Substitutions in an antibody Fv against a Lactococcus FeS cluster biogenesis protein

The target is an FeS cluster biogenesis domain-containing protein from Lactococcus.

Target sequence: MKITFDDKILAKVADFSDADLVLDFDNTIGENGRPVEGCSIGTNYRLIAINKGTVPESFDTVIDSNFAPLHFKKYGQMFLTKDMTLSEDSVRRVQLKESGEVIDSNVQILDYRQV

Starting Fv, numbered sequentially along each chain: VH: QVQLVQSGAEVKKPGSSVKVSCKASGGTLSDKVISWVRQAPGQGLEWMGWILIEFNVKNYAQKFQGRVIITADESSNTAYMELNSLKSEDTAVYYCAKLPDAFRYDDDDDDDDDEEIWGQGTMVTVSS VL: DIVLTQTPLSLPVSLGDQASISCRSSQSLLRSNGNNYLHWYLQKPGQSPKLLIYKASNRYSGVPDRFSGSGSGTDFTLKISRVEAEDLGVYFCSQNYGPQTYTFGAGTKLELK

Here is the predicted structure of the unmutated complex.
């Protein structure tokens, strides 16, 4: 299982070289933190930078990438497969895709590093 | 729609501690970065620290390291700031706030996730 | 620590004047994502601060278009094209470039002559 960052994403996250990266799956968060209703698969993945060595134990799986290892909850694998791409679309939204199919059209990138 | 409501004013003696509460309503606290900011009378704003409950991460300003404890209780949707070893210089209004998207790196100039919210402030007076 | 220096500390104006407030940072606030992590707030007496401008140049929701922010790196400016009575108060710049800290400028008091 691997996620390939395109050149735009690599440039965007270049500051995170001194961080651990987490890919977090949250099936209850929609716009403004409100639950997504119905049988929708409109779940949002978040790419999160935190201090090295501070990854919570619940992130027990690692996904390879062309930037850094991504810590992940094995439970959140419902739509993740073998080879994925993280890319920026023409309106500058961050998308997670597999074989051209969009898994998440609005991936957030968050910097939660500590002093 | 989210509101932050803080506990009432307090008068404290030097050497004691204060714990200010910040309750969120109209939304959840756990997915937000909540900062504490103080303002002494007639002076500027001073950031004290932040908490993100979801990842159990905290940052404290260097000036307050060792004296400030920021916590939260997810079940009551409430954040807390405790300041120990109070001095007269700690007399200030203490605010909790969700500050603008300081942590977003994706390019989103008009994202509704950039809500900015301040509590009403809590006056803490330290006098002998 | 990143130090923000505001000038002037006091700015007397007449209503209808243009006002300009400067904020200089001790280091660049421009990150690899292309954003400057510099924000502007207005605080009126007895009130909490209110966000005006985020990421150097973006007006927050509900902020009139007479407010504009500019600058990049270390030098930033807030302008008010025509000062109204409701604009009087203390203006702060703030930064959160480093993931670890926020800091504020000392403030600029916008007041009537």

All structures and binding outcomes here are model predictions rather than measurements.

The first step puts valine in place of VH Phe55, in CDR-H2, and is predicted to weaken binding. The ring rests against the target's Val22, Ile48, Pro56 and Phe59, whereas the variant cannot be placed confidently. Valine is probably too short to cover that hydrophobic patch, and the starting design remains the parent.

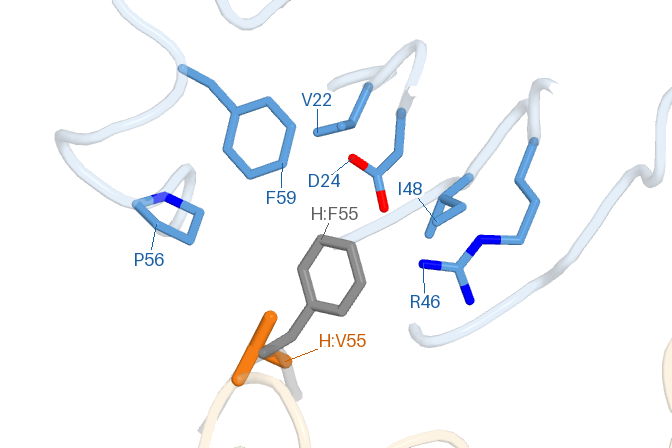
Valine in place of VH Phe55 near target Val22, Ile48, Pro56 and Phe59, with the old side chain gray, the new one orange and target residues blue. Only one of the repeated predictions is pictured each time, with dashes for its possible hydrogen bonds; some don't hold up in repeat predictions, and the text doesn't count them.

Alanine in place of VH Asp106, in CDR-H3, scores below the parent. Aspartate hydrogen-bonds to the backbone of target Ile109, which a methyl side chain cannot do. That may be why no reliable pose emerges, and aspartate stays.

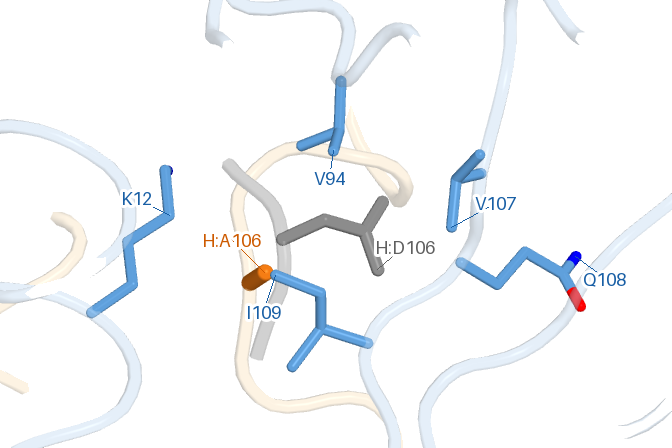
Alanine in place of VH Asp106, with target Val107, Gln108 and Ile109.

Methionine in place of VH Arg104, in the same loop, is predicted to be deleterious. Arginine lies against target Gln108 and Leu110, while the variant's binding mode is uncertain. Methionine offers a long, flexible chain too, so the missing charged tip may be what matters.

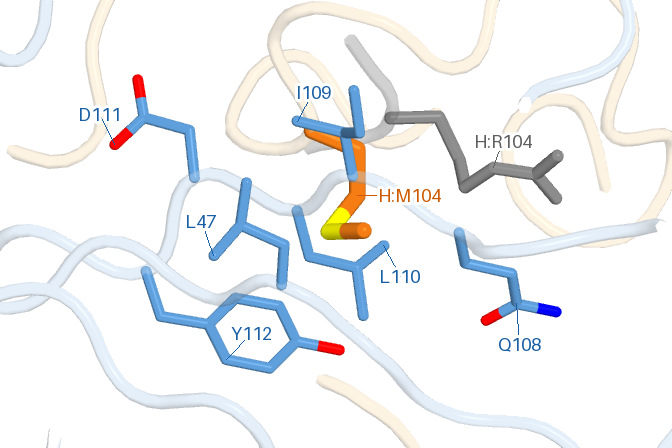
Methionine in place of VH Arg104, with target Gln108 and Leu110.

With leucine in place of VH Phe103, also in CDR-H3, the design scores below the parent. Phenylalanine packs against target Asp111 and Tyr112, and its backbone pairs with that of Asp111. Leucine has the same backbone but yields no dependable pose, suggesting that the flat ring helps seat the loop.

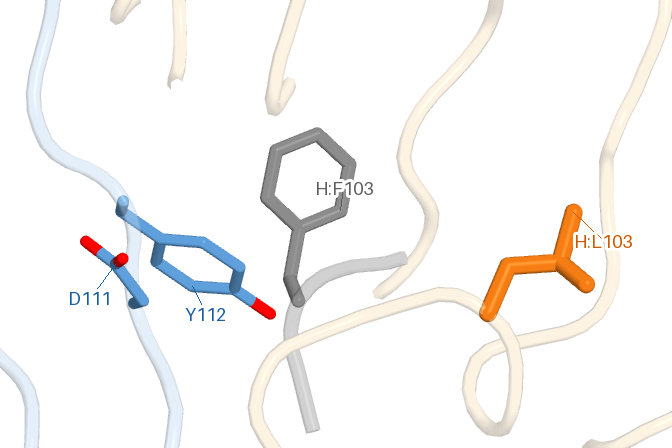
Leucine in place of VH Phe103, with target Asp111 and Tyr112.

Phenylalanine in place of VH Tyr105, in CDR-H3, is predicted to weaken binding. Tyrosine nestles among target Asp15, Phe16, Ile109 and Asp111, hydrogen-bonding to Asp15 and pairing backbones with Ile109. Removing only the hydroxyl leaves the pose uncertain, which points to the Asp15 bond as an anchor.

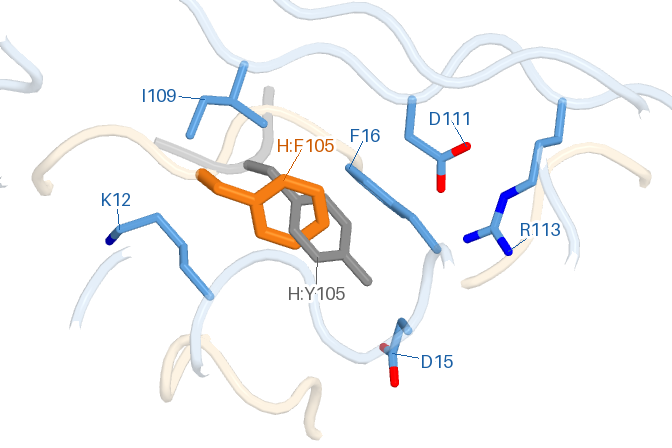
Phenylalanine in place of VH Tyr105, with target Asp15, Phe16, Ile109 and Asp111.

Asparagine in place of VL Ser32, in CDR-L1, is predicted to be neutral. Serine hydrogen-bonds to target Asp15 and the Lys12 backbone, whereas asparagine only grazes Ala11, Lys12 and Asp15. The contacts do not explain why this costs so little. Serine is kept.

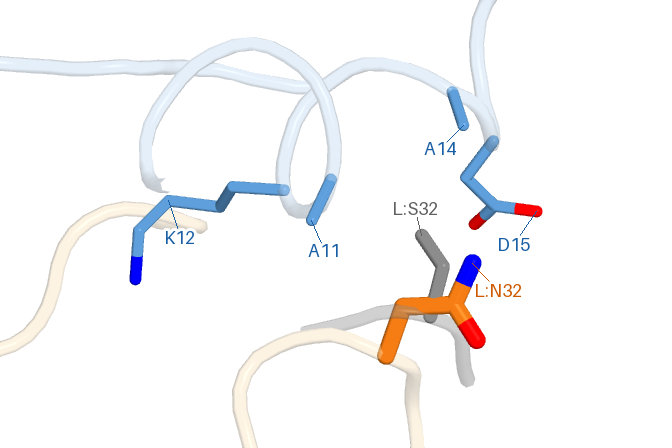
Asparagine in place of VL Ser32, with target Ala11, Lys12 and Asp15.

Alanine in place of VH Arg104 scores below the parent. It removes most of the side chain that lies along target Gln108 and Leu110, and the model cannot settle on a pose. Both reach and polarity are lost, so either could be responsible.

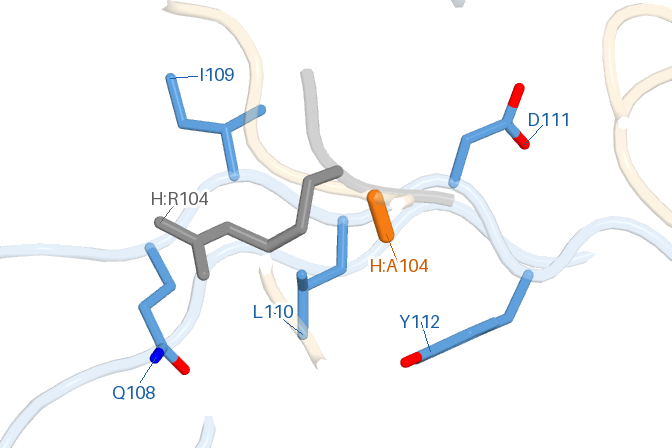
Alanine in place of VH Arg104, with target Gln108 and Leu110.

Phenylalanine in place of VH Arg104 is predicted to be deleterious, again without a trustworthy pose. Small, flexible and aromatic nonpolar residues have now all fallen short beside target Gln108 and Leu110. The likeliest reading is that this site needs arginine's polar end, so the parent is unchanged.

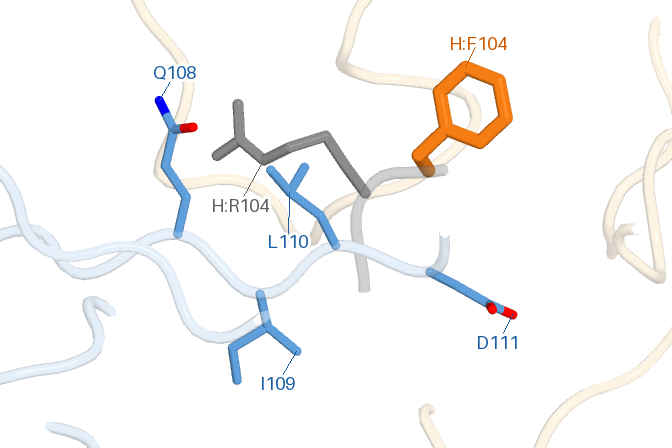
Phenylalanine in place of VH Arg104, with target Gln108 and Leu110.

Histidine in place of VL Gly98, in CDR-L3, is predicted to strengthen binding greatly. Neither residue touches the target consistently, but the pose shifts. VL Gln100 gains a hydrogen bond to the backbone of target Arg113, and VH Val33 leaves target Tyr112. VH Glu54 loses both its salt bridge to target Arg46 and its unfavorable closeness to Asp24. The benefit looks indirect, perhaps because replacing a flexible glycine restrains the loop. This variant becomes the parent.

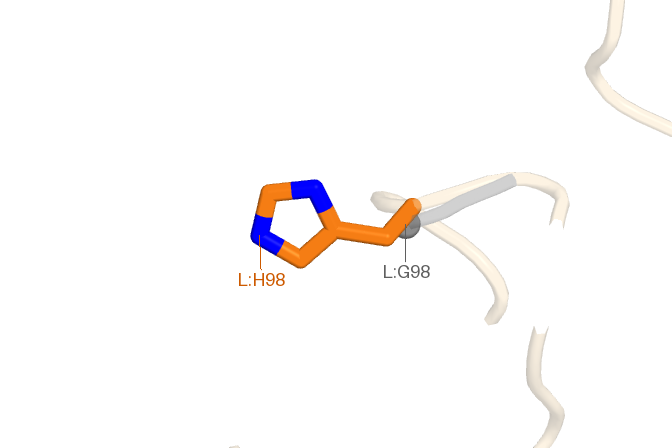
Histidine in place of VL Gly98, with no target residue near enough to draw.

Lysine in place of VL Pro99, the next residue along CDR-L3, scores far below the new parent. Proline packs against target Asp111, and although lysine might seem a natural partner for that acid, no confident pose forms. A long, charged chain may fit poorly in this turn.

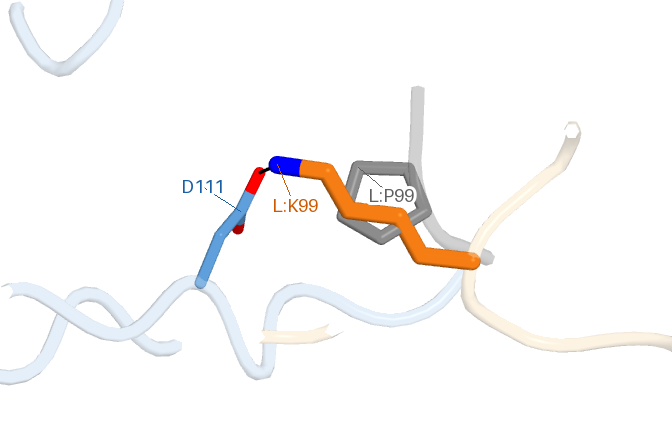
Lysine in place of VL Pro99, with target Asp111.

Tyrosine in place of VL Pro99 is predicted to weaken binding. The ring meets target Val115 instead of Asp111, and the pose moves. VH Glu54 regains target Arg46 and VH Phe55 picks up Ile48 and Phe59, but VL Gln100 loses its hydrogen bonds to target Asp111 and the Arg113 backbone. The bulk seems to dislodge CDR-L3, so proline stays.

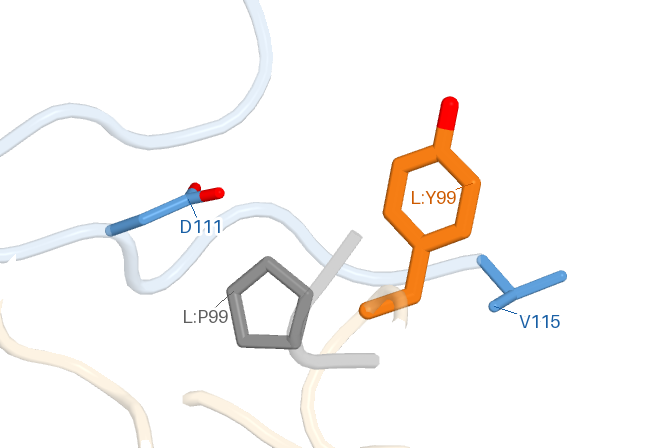
Tyrosine in place of VL Pro99, with target Asp111 and Val115.

Asparagine in place of VH Asp106 scores far above the parent. It keeps the packing on target Gln108 and the hydrogen bond to the Ile109 backbone, and adds one to the Val107 backbone. As the pose adjusts, VH Arg104 hydrogen-bonds to target Gln108, VH Glu54 pairs with Arg46, and VH Phe55 contacts Ile48. An amide both donates and accepts hydrogen bonds, which plausibly suits exposed backbone better than a carboxylate or the earlier alanine. Asparagine joins VL His98 in the parent.

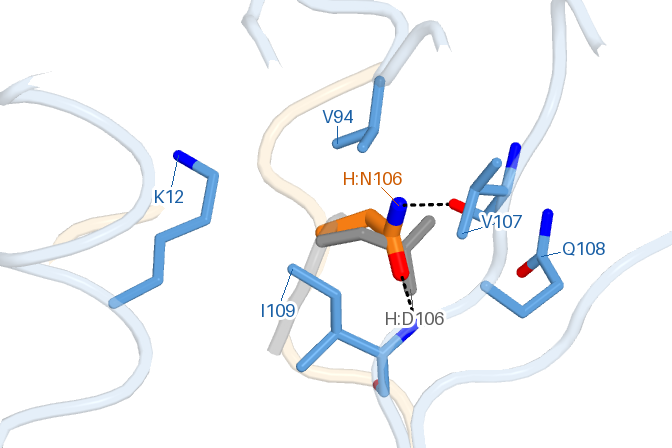
Asparagine in place of VH Asp106, with target Val107, Gln108 and Ile109.

Glycine in place of VH Leu52, in CDR-H2, is predicted to be beneficial. Leucine packs on target Tyr112, while glycine merely brushes Glu31, and the pose changes. VH Trp50 and Val57 settle against target Glu31, VH Phe55 trades Ile48 and Tyr112 for Val36, and the salt bridge from VH Glu54 to Arg46 disappears. Removing the side chain apparently lets CDR-H2 lie against the target's Glu31 loop. The substitution is carried forward.

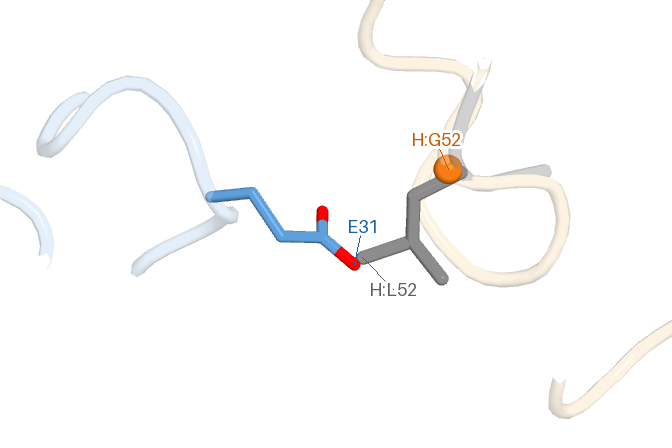
Glycine in place of VH Leu52, with target Glu31.

Asparagine in place of VL Arg31, in CDR-L1, is predicted to be strongly deleterious. Arginine forms salt bridges with target Asp15 and Asp111, despite the like charge of Arg113 nearby. Asparagine makes no lasting contact, and the shifted pose also gives up the CDR-H2 packing on target Glu31 and Val36. Arginine's reach and charge appear to steady the whole interface, and it is retained.

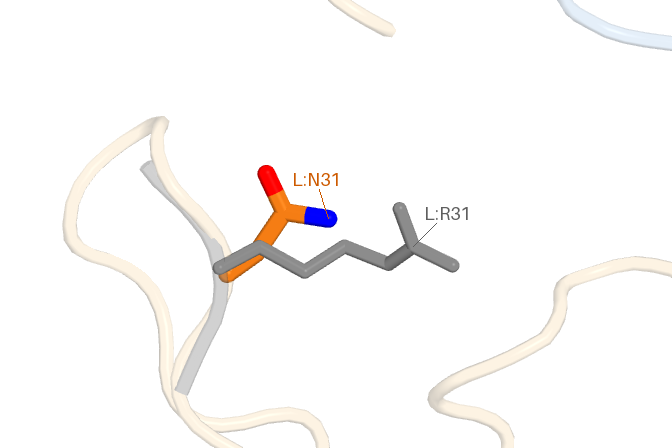
Asparagine in place of VL Arg31, with no target residue close enough to show.

Asparagine in place of VL Pro99 scores level with the parent. It exchanges packing on target Asp111 for packing on Arg113 and a hydrogen bond to that residue's backbone. Meanwhile VL Gln100 loses its own bond there, along with its contact with target Gln114, so gain and loss seem to cancel. A compact residue is evidently easier to accommodate than lysine or tyrosine, but proline remains.

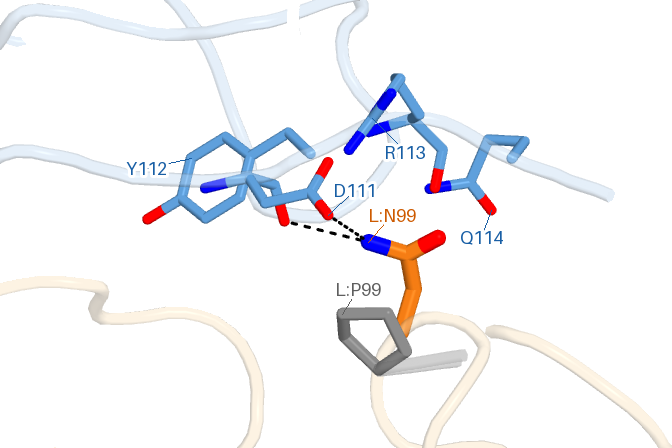
Asparagine in place of VL Pro99, with target Asp111, Arg113 and Gln114.

The best design overall carries VL His98, VH Asn106 and VH Gly52. It scores far above the start and has a confidently predicted interface.

Its sequence: VH: QVQLVQSGAEVKKPGSSVKVSCKASGGTLSDKVISWVRQAPGQGLEWMGWIGIEFNVKNYAQKFQGRVIITADESSNTAYMELNSLKSEDTAVYYCAKLPDAFRYNDDDDDDDDEEIWGQGTMVTVSS VL: DIVLTQTPLSLPVSLGDQASISCRSSQSLLRSNGNNYLHWYLQKPGQSPKLLIYKASNRYSGVPDRFSGSGSGTDFTLKISRVEAEDLGVYFCSQNYHPQTYTFGAGTKLELK

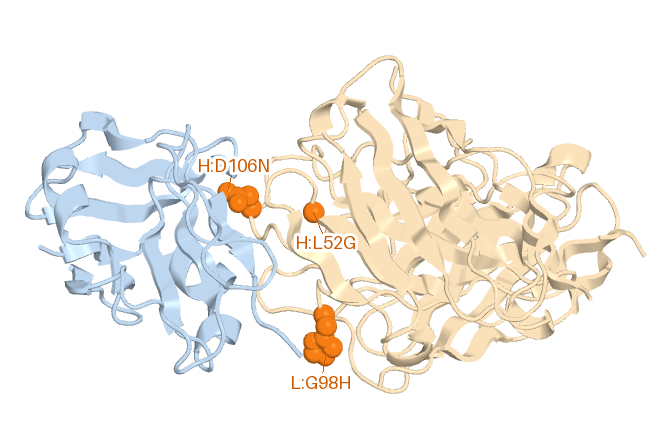
The final complex, with the target pale blue, the binder pale orange and the substituted side chains as orange spheres.

The predictions favor a binder whose CDR-H3 runs along the target from Val107 to Tyr112, hydrogen-bonding to its backbone. That calls for an aromatic ring at VH 103, arginine at VH 104, tyrosine with its hydroxyl at VH 105 and a neutral amide at VH 106. Target Asp15 and Asp111 want a long, positive side chain at VL 31. Elsewhere, the models prefer histidine over glycine at VL 98, a compact residue at VL 99, and glycine at VH 52 so that CDR-H2, including Phe55, can meet the Glu31 loop.

The changes to avoid, by the same predictions, are nonpolar residues at VH 104 or 106, trimming the aromatics at VH 55, 103 or 105, long or bulky residues at VL 99, and losing the arginine at VL 31.